Student: An arginine sits on a strand of this target, a DUF1795 domain-containing protein from Pantoea, where both a strand and a helix of the minibinder meet it.

The target sequence is: MNNTLLCVEGTLHFNEDVRTQYINIVMFKTGQQITINRSPIAAGRTLAEDISQQINNAEKILNNFKLIEMEEINNGDTFTDSIKVIYTFSPGPGTANRLWQVSYACQISEDKIINFTSVYPDEVSMENEINRLHHCVTNFKMNKI

The starting binder, 63 residues long, is: MIVVFYIVYPASEKDPKKIFKIFLEAYYFLKELMGLNEKESILLKAIIFSIYIQFITTIEAKQ

Backbone model:
Amino acid sequence: MNNTLLCVEGTLHFNEDVRTQYINIVMFKTGQQITINRSPIAAGRTLAEDISQQINNAEKILNNFKLIEMEEINNGDTFTDSIKVIYTFSPGPGTANRLWQVSYACQISEDKIINFTSVYPDEVSMENEINRLHHCVTNFKMNKI
Amino acid sequence: MIVVFYIVYPASEKDPKKIFKIFLEAYYFLKELMGLNEKESILLKAIIFSIYIQFITTIEAKQ
Repeated sequence: MNNTLLCVEGTLHFNEDVRTQYINIVMFKTGQQITINRSPIAAGRTLAEDISQQINNAEKILNNFKLIEMEEINNGDTFTDSIKVIYTFSPGPGTANRLWQVSYACQISEDKIINFTSVYPDEVSMENEINRLHHCVTNFKMNKI
Repeated sequence: MIVVFYIVYPASEKDPKKIFKIFLEAYYFLKELMGLNEKESILLKAIIFSIYIQFITTIEAKQ
């Protein structure tokens, strides 16, 4: 843990140790969103192990959870590993509606993952928009900053 | 629309129930700030909750 937070212009300093969740959300006029967040991975743990445990936790927590797809993806040199996950779940007890969630977990170093996520209100919406997410992931370029 | 935000809390907080509440409060804050309708709110809630699931998975994992 540390007591700092980087932003584009500099560094915030806290008088205490903190945990931070840095999140970017891109909303398109179509109603699609792409969310980017960062998570650590313990040294020596594979991406597949970490994602499998996340899926196990999601199954315990989410209503009517169903894993649809889990696929390792070749992203060239940008990421050391990438896993695409598609799952569905009901947003609340007693609802027939299912949300469709697509996540690309992309390992950028031994201890750091960047996640690209979209949630769709139904399967058709996912099918119509999922290529936008895929394109953003596969064309992602690392900054110097 | 592009939104950049941070959820920041003391590193000493380890109670999963309190951490869940922090993420839920972040969702309500963002819902209001972004002016989301009910359909959009459900999707945002799912996103915030998935980040919470990643976080508790990280706490469980030790290697």

How do they fit together?

Tutor: Every structure and binding effect here is predicted by computation, with nothing measured in a laboratory. That arginine is target Arg19. The binder's opening strand pairs, backbone to backbone, with the target from Asp17 to Met27. Its second helix lies across the target's sheet and against a target helix.

Student: What happens when a round changes binder tyrosine 6 to threonine and alanine 11 to glutamate?

Tutor: Predicted binding is about the same, so the start remains the running best. Thr6 touches target Thr20 but gives up the tyrosine's contacts with Leu5 and Tyr22 and its hydrogen bond to the Leu6 backbone. Glu11 keeps the backbone bond to target Asp17 and reaches Arg19, while bringing its negative charge near Asp17's.

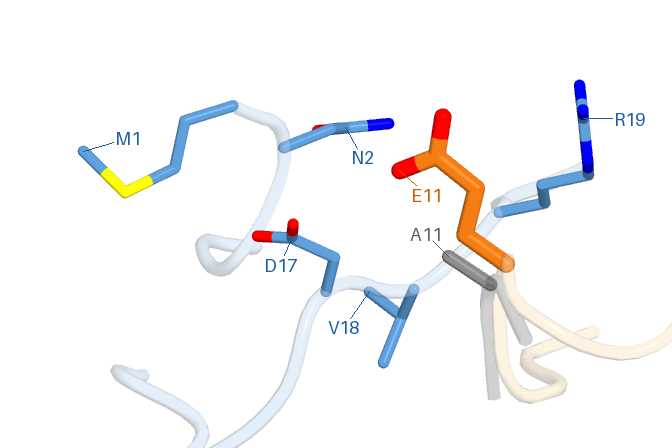
Alanine 11 to glutamate near target Asp17, Val18 and Arg19, with the old side chain gray, the new one orange and target residues blue. Each close-up shows one of several predicted models, with close polar atoms joined by dashes; the text follows the consensus of the predictions, so the two can differ.

Student: What about binder lysine 62 to glutamate?

Tutor: That is a predicted gain, and it becomes the running best. The lysine, at the end of the second helix, has no lasting target contact, whereas Glu62 forms a salt bridge with target Arg19. Offering an opposite charge to the arginine is the likely reason.

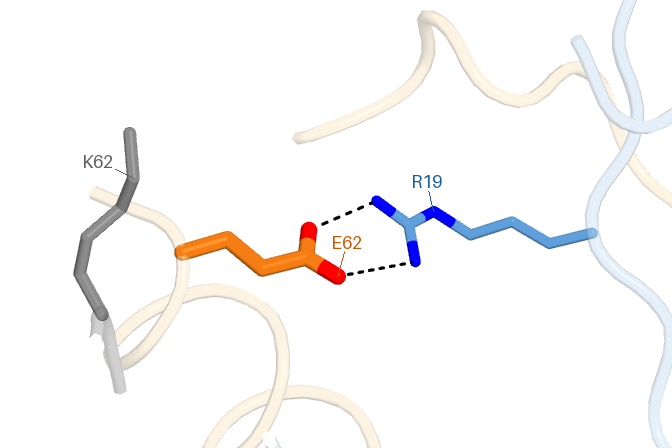
Lysine 62 to glutamate, shown with target Arg19.

Student: And tyrosine 6 to aspartate, on the binder's strand?

Tutor: Predicted binding holds level, and Tyr6 stays. Aspartate still rests against target Leu5 and Tyr22, though the hydrogen bond to the Leu6 backbone goes. Neither that bond nor the ring seems essential.

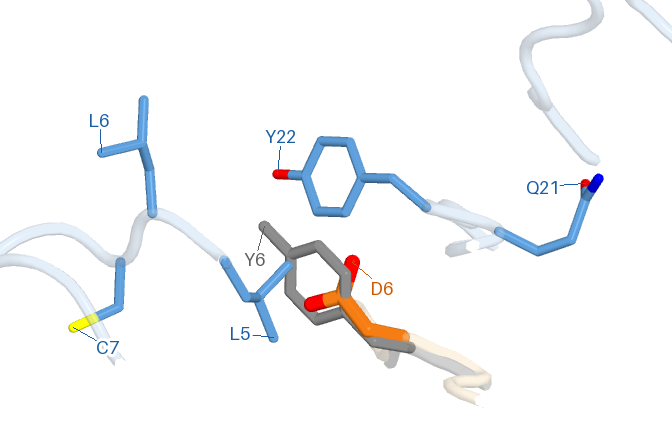
Tyrosine 6 to aspartate beside target Leu5, Leu6 and Tyr22.

Student: How does isoleucine 42 to leucine fare in the binder's second helix?

Tutor: It is predicted to be neutral and isn't kept. Both isomers touch target Leu99, and leucine also reaches Pro91. This nonpolar patch appears to accept either shape.

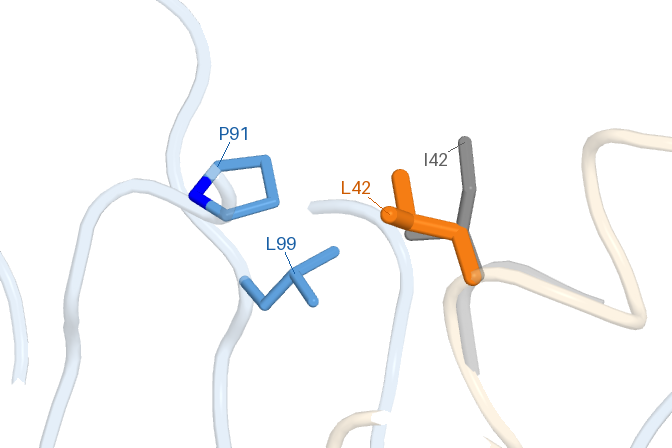
Isoleucine 42 to leucine with target Pro91 and Leu99.

Student: Suppose we change binder methionine 1 to valine and phenylalanine 49 to asparagine.

Tutor: There is no clear predicted gain or loss, so the running best stands. Val1 loses side-chain packing with target Met27 but preserves the backbone hydrogen bond. In this model Phe49 has no consistent partner, and Asn49 only grazes target Leu62, so there may be little to lose.

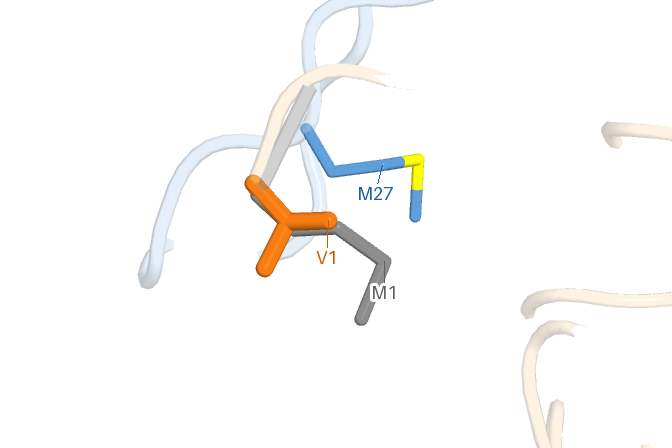
Methionine 1 to valine next to target Met27.

Student: What if binder isoleucine 42 to leucine comes with isoleucine 47 to arginine?

Tutor: The complex is predicted to be about as stable, and neither replacement carries forward. Leu42 again reaches target Pro91. Ile47 lies against Gln33, Thr35 and Val119 on the target's sheet, and arginine adds hydrogen bonds to the first two, plus contact with Thr117 and Ser118. Meanwhile the binder's strand loses contacts with target Leu6, Ile25 and Val26, which may offset those additions.

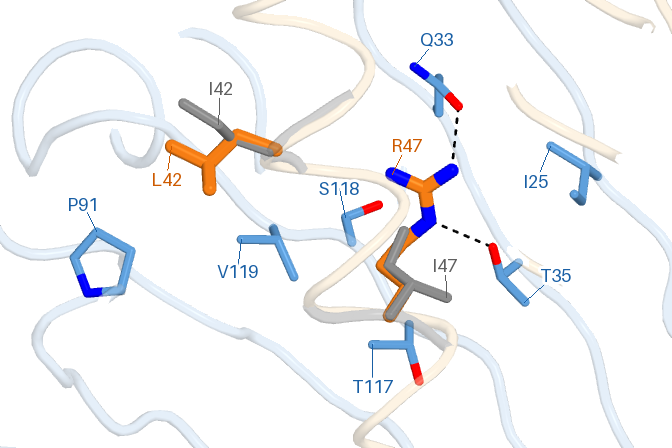
Isoleucine 47 to arginine and isoleucine 42 to leucine, with target Gln33, Thr35, Pro91 and Val119.

Student: What does binder proline 10 to lysine do?

Tutor: It leaves predicted binding much as it is, so proline remains. At the end of the strand, Pro10 only brushes target residues Glu16 through Arg19. Lysine settles against Glu16, but despite the opposite charges no salt bridge appears.

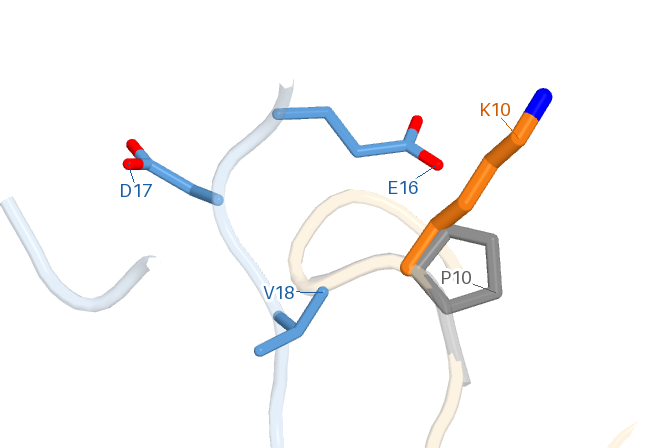
Proline 10 to lysine near target Glu16, Asp17 and Val18.

Student: And binder leucine 36 to phenylalanine with serine 50 to methionine?

Tutor: This round is a predicted tie, and the running best is unchanged. In the loop, Phe36 turns a glancing contact with target Met27 into packing, though binder Met34 and Glu40 lose touch with that residue. Met50 meets target Thr117, where serine only skims Tyr87 and Gln101. The pair may mostly redistribute packing.

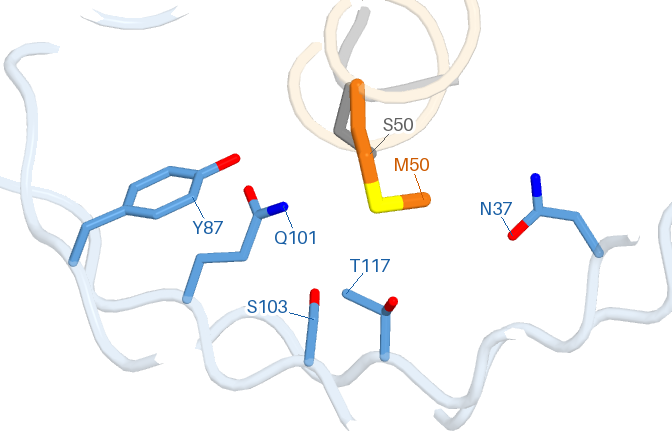
Serine 50 to methionine among target Tyr87, Gln101 and Thr117.

Student: How about binder phenylalanine 23 to leucine and isoleucine 53 to tryptophan?

Tutor: Together they are predicted to destabilize the complex, and both are dropped. In the first helix, Leu23 loses the ring's contact with target Gln21. Trp53 keeps isoleucine's target partners, Asn57, Ala58 and Leu62, and adds Gln54, Ile61 and Tyr87, but binder Ile47, Ile51 and Gln54 each lose a contact. The bulky ring may unsettle the helix, although the loss can't be assigned to either replacement alone.

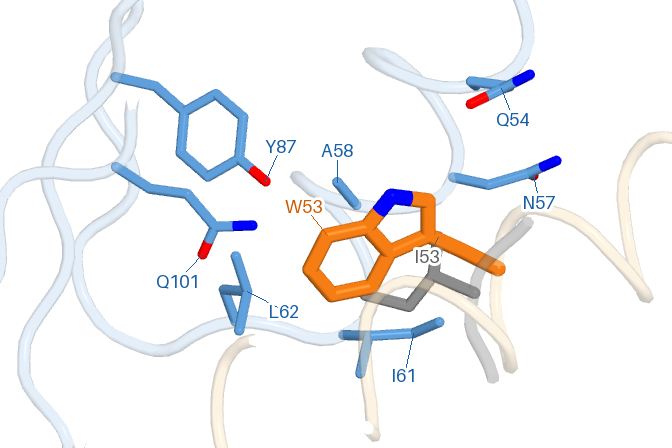
Isoleucine 53 to tryptophan with target Asn57, Ala58, Ile61, Leu62 and Tyr87.

Student: What comes of binder valine 4 to aspartate and isoleucine 47 to glutamine?

Tutor: The pair is predicted to boost binding and joins Glu62 in the running best. Asp4 keeps valine's contact with target Tyr22 and adds a hydrogen bond to Asn24. Gln47 still touches target Val119, and now hydrogen-bonds to Gln33 and to both the side chain and backbone of Thr35. Giving polar target groups polar partners plausibly helps, but neither replacement is isolated. Arg47 also bonds here in a neutral round, so such bonds alone don't guarantee a gain.

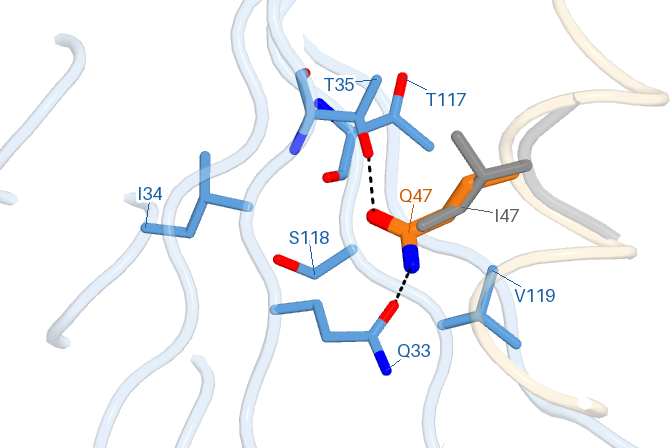
Isoleucine 47 to glutamine with target Gln33, Thr35 and Val119.

Student: From there, what about binder tyrosine 6 to isoleucine and isoleucine 59 to tyrosine?

Tutor: Predicted binding hardly moves, and neither is adopted. Ile6 retains contact with target Leu5 and Tyr22 without the Leu6 hydrogen bond, again suggesting a tolerant position. Ile59 only brushes target Arg19, and tyrosine finds no stable partner.

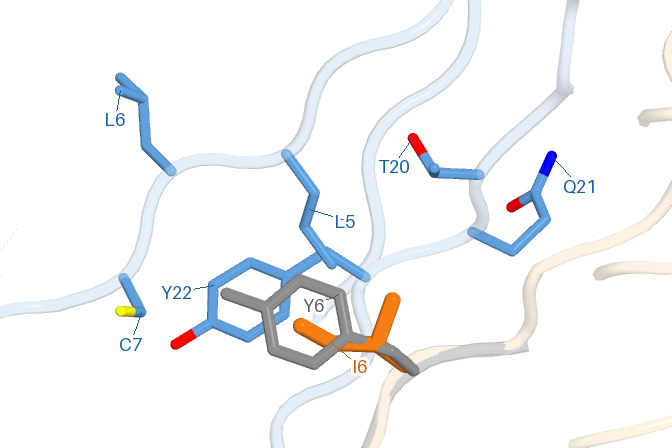
Tyrosine 6 to isoleucine beside target Leu5, Leu6 and Tyr22.

Student: And phenylalanine 5 to tyrosine with valine 8 to isoleucine, both on the binder's strand?

Tutor: No real change is predicted, so both are set aside. Position 5 bonds to target Ile23 through its backbone with either ring. Ile8 keeps target Val18 and Thr20 while losing Phe14. These conservative replacements seem to leave the strand pairing intact.

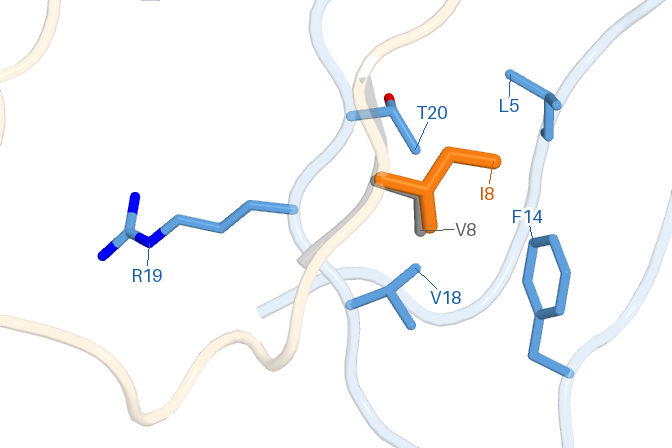
Valine 8 to isoleucine near target Phe14, Val18 and Thr20.

Student: What happens with binder phenylalanine 49 to valine?

Tutor: It comes out even in predicted binding, and Phe49 stays. In this running best the ring lies against target Ile61 and Leu62, while valine scarcely reaches Leu62. Binder Ile53 picks up the Ile61 contact, which may compensate.

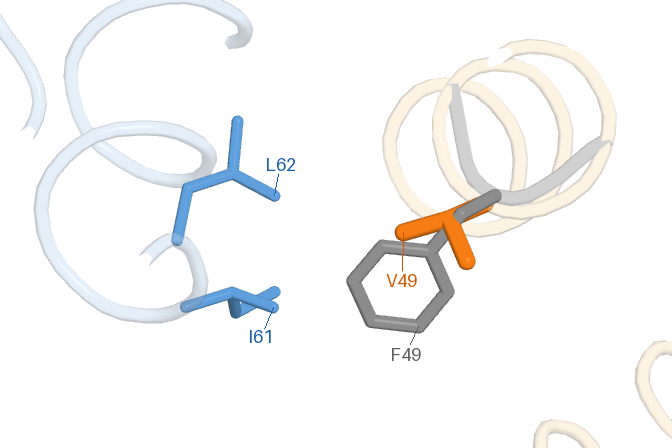
Phenylalanine 49 to valine with target Ile61 and Leu62.

Student: And binder leucine 43 to isoleucine?

Tutor: That is predicted neither to boost nor to diminish binding, so leucine is retained. Both fit against target Val119, Tyr120 and Pro121. Isoleucine also touches target Gln33, but binder Leu44 and Gln47 lose their hydrogen bonds to it, so this looks like an even trade.

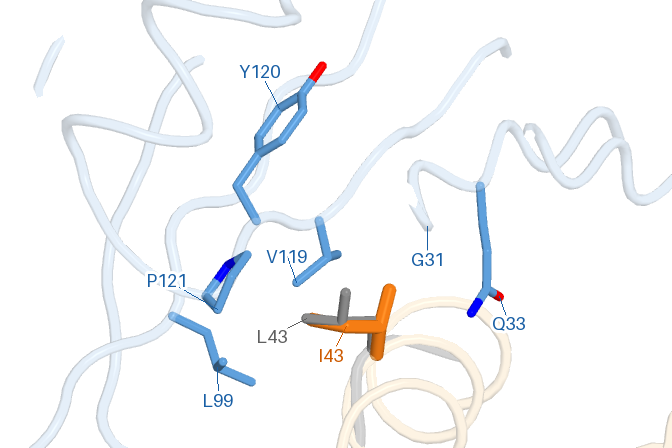
Leucine 43 to isoleucine among target Gln33, Val119, Tyr120 and Pro121.

Student: What about binder lysine 39 to tryptophan and phenylalanine 55 to glutamate?

Tutor: This round is predicted to stabilize the complex, and both enter the running best. Lys39 has no regular target partner, whereas Trp39, early in the second helix, rests on target Leu99 and Pro121. Glu55 exchanges phenylalanine's packing against target Arg19 for a salt bridge, and hydrogen-bonds to Gln21. Covering a nonpolar patch and pairing a charge could both help, and their shares can't be separated.

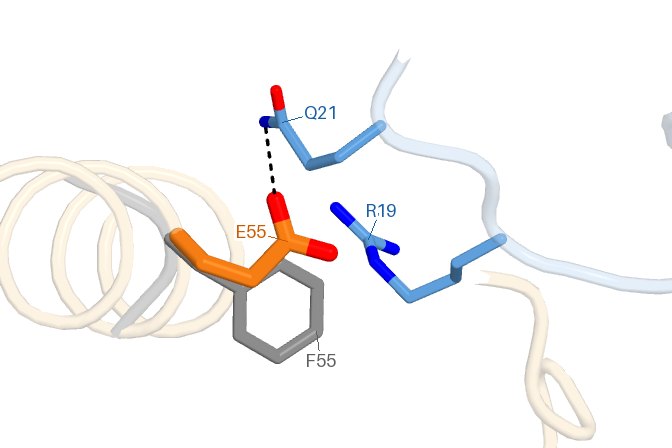
Phenylalanine 55 to glutamate with target Arg19 and Gln21.

Student: How do binder alanine 46 to tryptophan and alanine 61 to tryptophan fare?

Tutor: Predicted stability is about the same, so the alanines stay. Trp46 extends alanine's contacts with target Phe89 and Val119 to Leu62, Pro91 and Leu99. Ala61 just grazes target Arg45 and Gln53, while Trp61 covers Pro40, Ile41 and Ala42 and hydrogen-bonds to Asp50. However, binder Ile42 loses target Leu99, and Gln47 loses its bonds to target Gln33 and the Thr35 backbone. The extra bulk may displace as much as it adds.

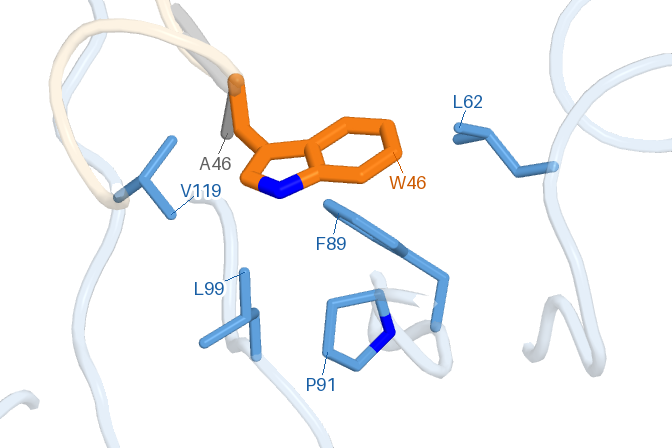
Alanine 46 to tryptophan among target Leu62, Phe89, Pro91, Leu99 and Val119.

Student: Which design ranks highest overall?

Tutor: The one carrying Asp4, Trp39, Gln47, Glu55 and Glu62. It shows a large predicted gain over the start, and its interface is modelled with confidence.

Its sequence is: MIVDFYIVYPASEKDPKKIFKIFLEAYYFLKELMGLNEWESILLKAQIFSIYIQEITTIEAEQ

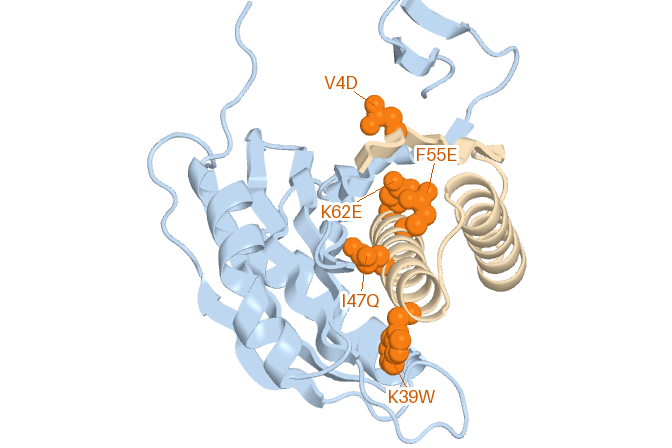
The whole final complex, with the target pale blue, the binder pale orange and side chains that differ from the start as orange spheres.

Student: So what does this target want from a binder?

Tutor: The predictions favor a strand whose odd positions, from 1 through the adjoining loop residue 11, pair with the target's backbone, alongside a helix that matches the chemistry beneath it. On that helix, nonpolar side chains at 39, 42, 43 and 46 cover the patch around target Phe89, Leu99, Val119 and Pro121, while isoleucines 51 and 53 meet the sheet and the target helix. Binder Gln54 hydrogen-bonds to target Asn37 and Asn115, and binder Thr57 and Glu60 to target Asn57.

They also favor acidic side chains near target Arg19. Binder Glu62 is the clearest case, since it is tested alone. Glu55 with Trp39 is supported as a pair, as is Asp4 with Gln47, which supply hydrogen bonds to target Asn24, Gln33 and Thr35.

Binder positions 6 and 49 appear tolerant, and extra bulk at 36, 46, 50 or 61 brings no predicted benefit in the pairs tried. The combination to avoid is tryptophan at 53 with loss of the ring at 23, which is predicted to diminish binding even though the tryptophan touches more of the target.